The target is an EfeO-type cupredoxin-like domain-containing protein from Nitrospira.

Target sequence: MRFPAAHRAIRSAGLCIGAGLLAACAAVSPGTDSVPTHHIQIQNGVTPQRLDVHVGDEIRWHNLRSEPVKISLLSHLSGSGVSCQTGFSSFGSLDDTATIPPNGYVSLCFSQAGSIQYNVWLNLDDPLRSMTPTARIVVSTRPT

Starting nanobody, numbered sequentially along the chain: EVQLVESGGGLVQAGGSLRLSCVASGINISGRAMAWYRQPPGNERDWVATIGGGESRYADSVKGRFTVSRDNAKNTLYLQMNSLEPEDTATYYCWDFLLSIWGQGTLVTVSS

Backbone model:
């Protein structure tokens, strides 16, 4: 089941100049410059465990549980490797961990190709028994 | 300031044993969830083992060969590695769950 996104305005602008059939619209302006958002769901595990994205795409981790969870990236995040973030900062610094509130989300946009592994702890009161299998995001450059 | 400092790495022959130490300062490790991770050369960091209270869990690749333990009096986490294989060659890191901090790592090289 897909959790509804809180709110993220992805703007598409296009003008339909139709001559009789509205299904054939000519887009005049940059309706293709928005980046995709990929959704990862956390409930009894992480779904999907492998996600393939492109540089600049947004990745959102949604906590579908009624308790907070913790995500830990196994790679160091640098400011030059990340173009957006929500929830991955501590005291003004970029952090490789985040606590995701119940029914909330955190997000990152990676600005460099690579592979990022992470674990999620589903129960912060018993972390030993609640670590998910290592999951992976593979970031590739966009085809030209 | 909280620090985790790993030591005990080195060169060891296949089939050998090695014990890694992670000395903590600035926190009391008693009862804390802590872990060992490793990063093989040219590869991604992998989970090895987690300890919490009196219980431990292990990656399948190390079960039966590795043991995580701690000495609360010395504020030190250990990783005992037996029956080492060349595939165990990596930099080993200790990690604290609550503060999400890493040590600097200690290199283990297993020769065939």
């Amino acid at each position: 089941m897909r959790f509804p996104a809180a709110h993220r305005a992805i703007r598409s602008a296009g003008l339909c100049i139709g001559a009789g059939l509205l299904a054939a619209c000519a887009a005049v302006s940059p309706g293709t410059d928005s980046v995709p958002t990929h959704h990862i769901q956390i409930q009894n595990g992480v779904t999907p465990q492998r996600l393939d994205v492109h540089v600049g795409d947004e990745i959102r981790w949604h906590n579908l549980r009624s308790e907070p969870v913790k995500i830990s990236l196994l790679s160091h995040l640098s400011g030059s490797g990340v173009s957006c973030q929500t929830g991955f900062s501590s005291f003004g610094s970029l952090d490789d961990t985040a606590t995701i509130p119940p029914n909330g989300y955190v997000s990152l946009c990676f600005s460099q190709a690579g592979s990022i592994q992470y674990n999620v702890w589903l129960n912060l009161d018993d972390p030993l028994r609640s670590m998910t299998p290592t999951a992976r995001i593979v970031v590739s450059t966009r085809p030209t | 300031e909280v620090q985790l400092v790993e030591s005990g790495g080195g060169l060891v022959q296949a089939g050998g044993s090695l014990r890694l130490s992670c000395v903590a300062s600035g926190i009391n490790i008693s009862g804390r969830a802590m872990a060992w991770y490793r990063q093989p050369p040219g590869n991604e960091r992998d989970w090895v083992a987690t300890i919490g209270g009196g219980e431990s869990r292990y990656a399948d690749s190390v079960k039966g060969r590795f043991t995580v333990s701690r000495d609360n009096a010395k504020n030190t986490l250990y990783l005992q590695m037996n029956s080492l294989e060349p595939e165990d060659t990596a930099t080993y890191y200790c990690w604290d769950f609550l503060l999400s901090i890493w040590g600097q790592g200690t290199l283990v090289t297993v020769s065939s």

Every structure and outcome here is computed by prediction rather than measured.

## Positions 50 and 55

We begin in the binder's CDR2, changing threonine 50 to serine and glutamate 55 to proline. Both original residues rest against the target's Leu128, and Glu55 forms a salt bridge with its Arg129.

The predicted interaction suffers, and no reliable pose emerges. Losing the salt bridge may matter, but we cannot separate the two edits.

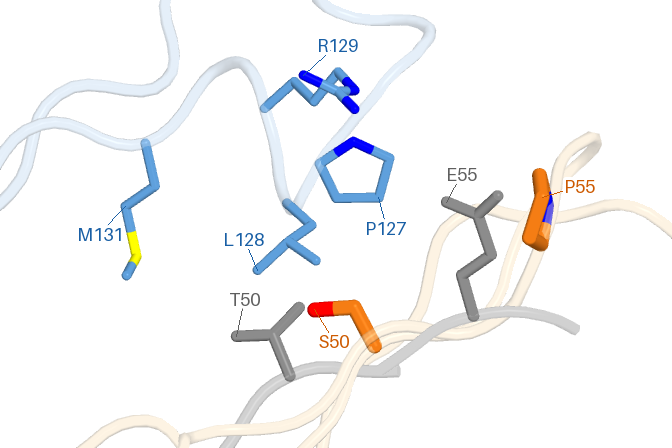
Threonine 50 to serine and glutamate 55 to proline near Leu128 and Arg129, with old side chains gray, new ones orange and target residues blue. These views use one predicted model apiece and draw its polar contacts as dashes; the text goes by what most predictions agree on, which may be fewer bonds.

## Position 100

In CDR3, we change serine 100 to glutamine. The serine hydrogen-bonds to the target's Lys70 and touches its Thr97.

With glutamine in place, the binder appears to underperform the parent sequence. Its placement is uncertain; perhaps the longer side chain fits poorly here.

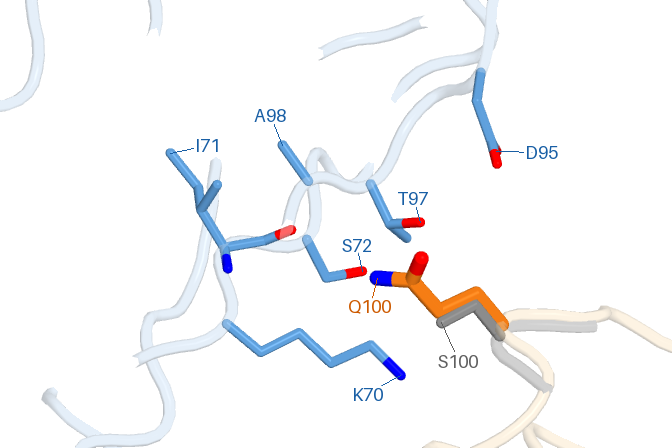
Serine 100 to glutamine, overlaid on the parent's pose, near Lys70 and Thr97.

## Position 57

This candidate changes CDR2's arginine 57 to serine. The arginine lies against the target's Leu128.

The complex is likely looser than with the parent sequence. There is no dependable pose, but serine may be too short to cover the leucine.

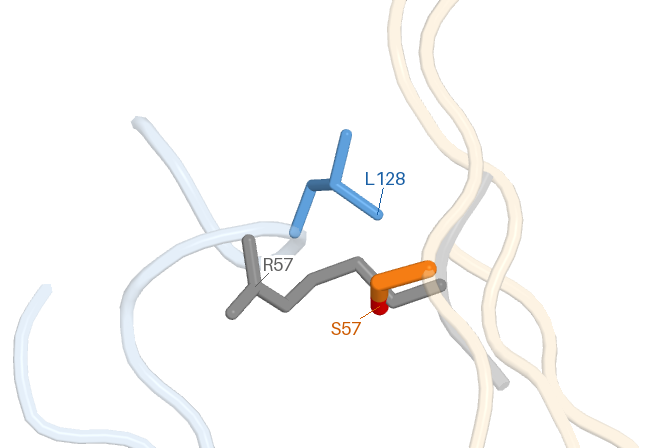
Arginine 57 to serine beside Leu128.

## Position 97

Now we change phenylalanine 97 to tryptophan in CDR3. The phenylalanine contacts the target's Lys70, Trp121, Leu124 and Pro127, and its backbone hydrogen-bonds to Lys70.

The predicted interaction benefits, and this candidate becomes the parent sequence. Tryptophan keeps those contacts, and its larger ring probably fills this mostly hydrophobic patch better. Elsewhere, the binder's Arg57 now sits near the target's similarly charged Arg129.

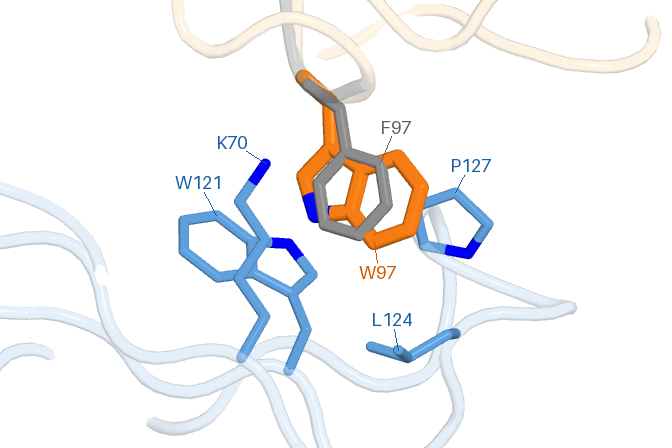
Phenylalanine 97 to tryptophan among Lys70, Trp121, Leu124 and Pro127.

## Positions 54 and 98

We pair glycine 54 to aspartate, in CDR2, with leucine 98 to arginine, in CDR3. The glycine has no consistent target contact, and the leucine only grazes the target's Lys70.

With both in place, the binder appears to outbind the parent sequence, so we keep them. Asp54 still makes no lasting contact, but Arg98 hydrogen-bonds to Lys70 through its backbone, and the binder's Arg45 bonds to the backbone of the target's Leu74. These bonds may help, though neither edit can claim the credit alone.

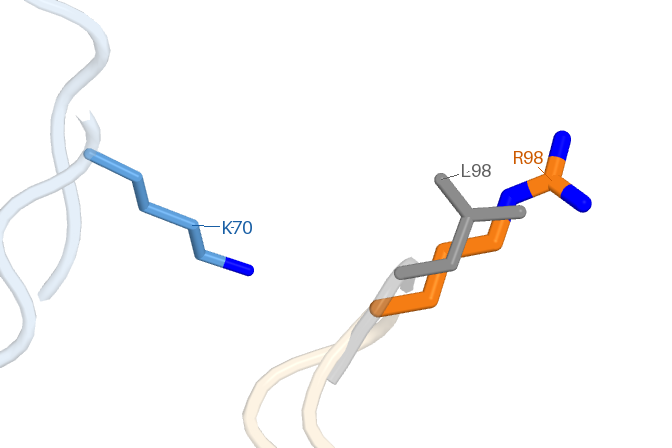
Leucine 98 to arginine beside Lys70.

## Position 52

Next is glycine 52 to leucine in CDR2, where the glycine just brushes the target's Leu128.

The complex is likely tighter, and we carry the leucine forward. It nestles against the target's Pro127 and Leu128, presumably burying nonpolar surface that glycine leaves exposed.

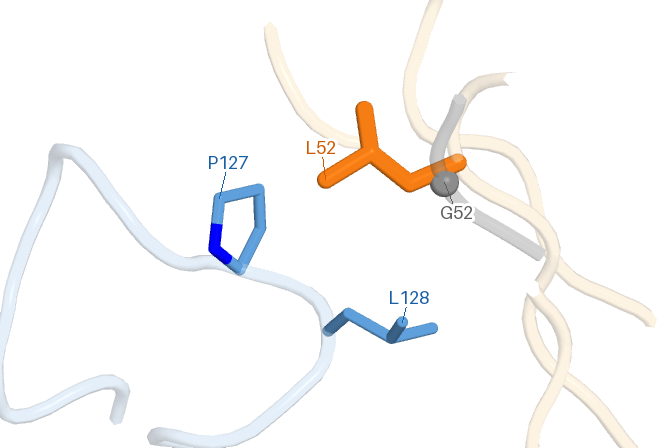
Glycine 52 to leucine beside Pro127 and Leu128.

## Positions 52 and 97

We return leucine 52 to glycine and change tryptophan 97 to histidine. Leu52 covers the target's Pro127 and Leu128, while Trp97 occupies the patch around its Trp121.

The predicted interaction suffers badly, leaving no trustworthy pose. Both edits remove hydrophobic bulk around Pro127, a plausible shared cause.

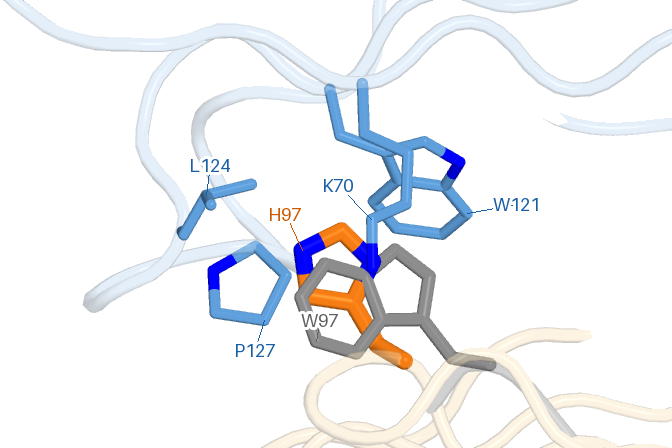
Tryptophan 97 to histidine among Lys70, Trp121, Leu124 and Pro127.

## Position 33

In CDR1, we change alanine 33 to serine. The alanine sits against the target's Pro127.

With serine in place, the binder appears to fall far short of the parent sequence. Ser33 still touches Pro127, where a hydroxyl may be unwelcome. Meanwhile, the binder's Glu44 trades hydrogen bonds to the target's Ser115 and Gln117, and a salt bridge to Arg136, for a bond to Gln117's backbone. The local contact does not explain that distant shift.

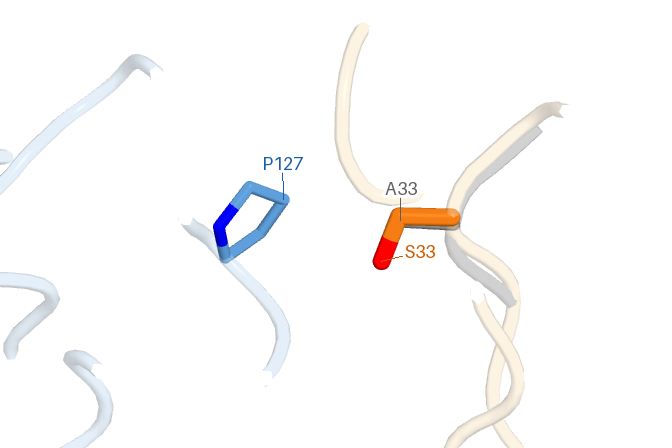
Alanine 33 to serine beside Pro127.

## Position 97 again

This candidate changes tryptophan 97 to methionine, replacing the ring that meets the target's Lys70, Trp121, Leu124 and Pro127.

The complex is likely much looser, and its pose is unresolved. Methionine is hydrophobic too, so the patch seems to need a broad, flat ring as well.

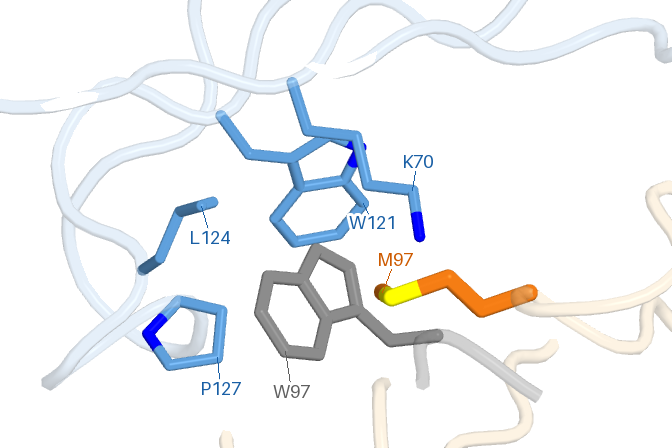
Tryptophan 97 to methionine among Lys70, Trp121, Leu124 and Pro127.

## Positions 57 and 100

We change arginine 57 to valine and serine 100 to glutamate. Arg57 now touches the target's Leu128 and Arg129 and hydrogen-bonds to Leu128's backbone. Ser100 still meets Lys70 and Thr97.

The predicted interaction suffers greatly. Yet Glu100 gains a salt bridge to Lys70 and a hydrogen bond to Thr97, while Val57 keeps only the Leu128 contact. Lost reach at 57 or extra bulk at 100 could be responsible; a new salt bridge guarantees nothing.

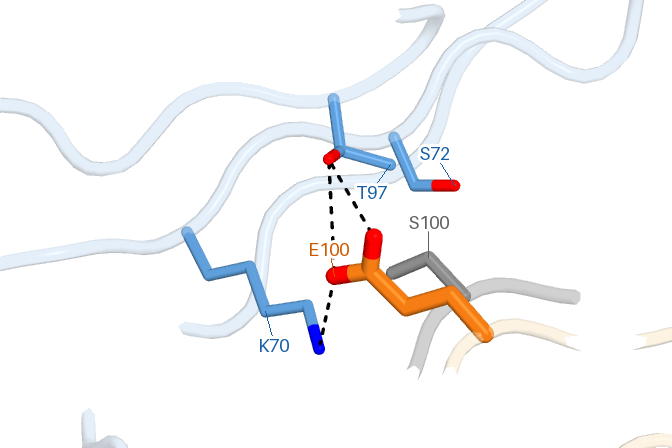
Serine 100 to glutamate near Lys70, Ser72 and Thr97.

## Positions 33 and 97

Here we combine alanine 33 to valine with tryptophan 97 to glutamine. Both original residues touch the target's Pro127, with Trp97 also covering the neighboring patch.

With these in place, the binder appears far weaker than the parent sequence and has no convincing pose. Valine may crowd the proline, and glutamine lacks an aromatic ring; either could suffice.

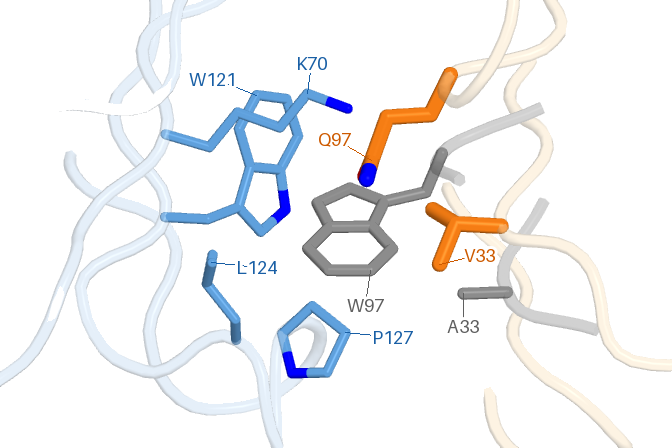
Tryptophan 97 to glutamine and alanine 33 to valine near Lys70, Trp121, Leu124 and Pro127.

## Positions 52 and 57

We change leucine 52 to phenylalanine and arginine 57 to methionine. Both original residues contact the target's Leu128, with Leu52 also reaching Pro127 and Arg57 reaching Arg129.

The complex is likely tighter, and both edits join the parent sequence. Phe52 covers Pro127 and Leu128. Met57 loses arginine's hydrogen bond but still spans Leu128 and Arg129, without the like-charge pairing. Broader packing, reduced repulsion or both may explain the gain.

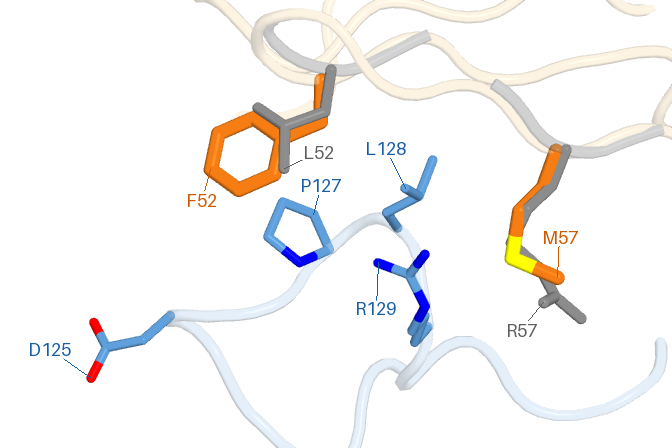
Arginine 57 to methionine and leucine 52 to phenylalanine near Pro127, Leu128 and Arg129.

## Positions 33 and 57

Next come alanine 33 to glutamine and methionine 57 to tyrosine. Ala33 touches the target's Pro127, and Met57 lies along its Leu128 and Arg129.

The predicted interaction suffers severely, with no credible pose. Either bulkier side chain might disturb the fit against this loop.

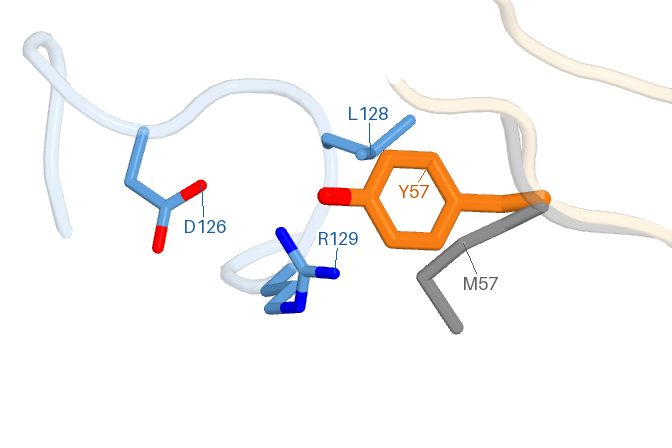
Methionine 57 to tyrosine, overlaid on the parent's pose, near Leu128 and Arg129.

## Position 52 again

We change phenylalanine 52 to glycine, removing the ring that covers the target's Pro127 and Leu128.

With glycine in place, the binder appears to underperform the parent sequence. Only a faint Leu128 contact remains, supporting the value of hydrophobic bulk here.

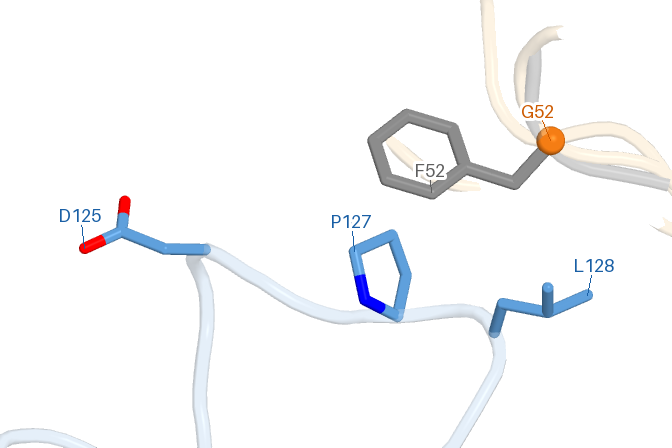
Phenylalanine 52 to glycine near Pro127 and Leu128.

## Position 56

In CDR2, we change serine 56 to glycine. The serine scarcely reaches the target's Leu128.

The complex is likely no different, so we retain the parent sequence. Glycine's contact is equally marginal, suggesting that this side chain contributes little.

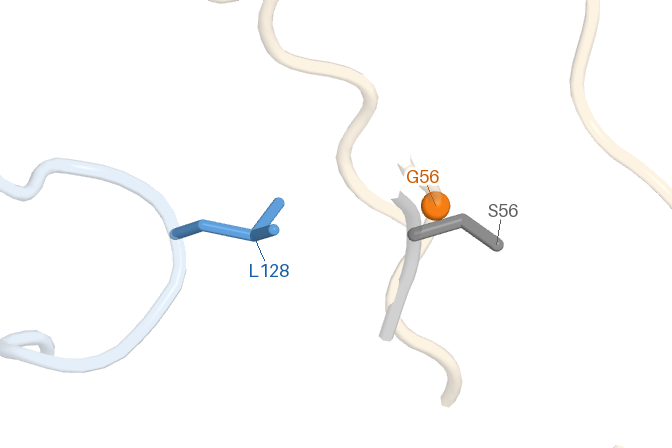
Serine 56 to glycine beside Leu128.

## What the predictions favor

Our best design carries Phe52, Asp54, Met57, Trp97 and Arg98. It is predicted to bind far better than the starting nanobody, with a confidently modelled interface.

Final sequence: EVQLVESGGGLVQAGGSLRLSCVASGINISGRAMAWYRQPPGNERDWVATIFGDESMYADSVKGRFTVSRDNAKNTLYLQMNSLEPEDTATYYCWDWRLSIWGQGTLVTVSS

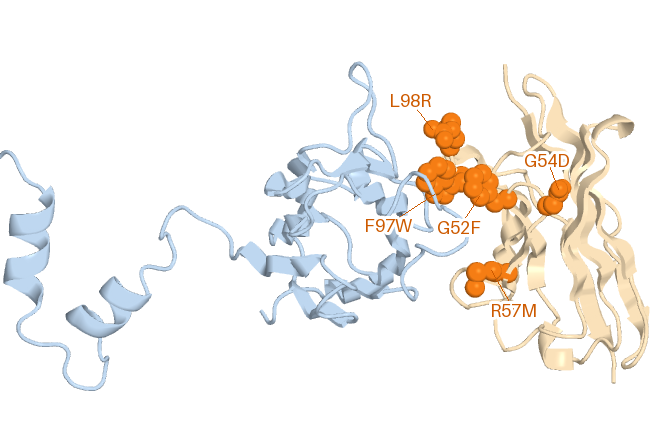
The final complex, with the target pale blue, the binder pale orange and side chains that differ from the start as orange spheres.

The predictions favor covering the target's Pro127–Leu128 loop and nearby Trp121 with nonpolar side chains. On the binder, that means a large aromatic at 97, leucine or phenylalanine at 52, and small alanine at 33. Position 57 seems to suit a long, flexible side chain, and 100 a small serine.

Around this core, the favored design has salt bridges from Glu55 to the target's Arg129 and from Glu44 to its Arg136, plus backbone bonds from 97 and 98 to Lys70. Framework residues Tyr37, Trp47 and Trp102 add packing, though we have not varied them.

The predictions argue against smaller or polar replacements at 97, glycine at 52, short side chains at 57, added polarity at 33 and, more tentatively, extra bulk at 33 or 100.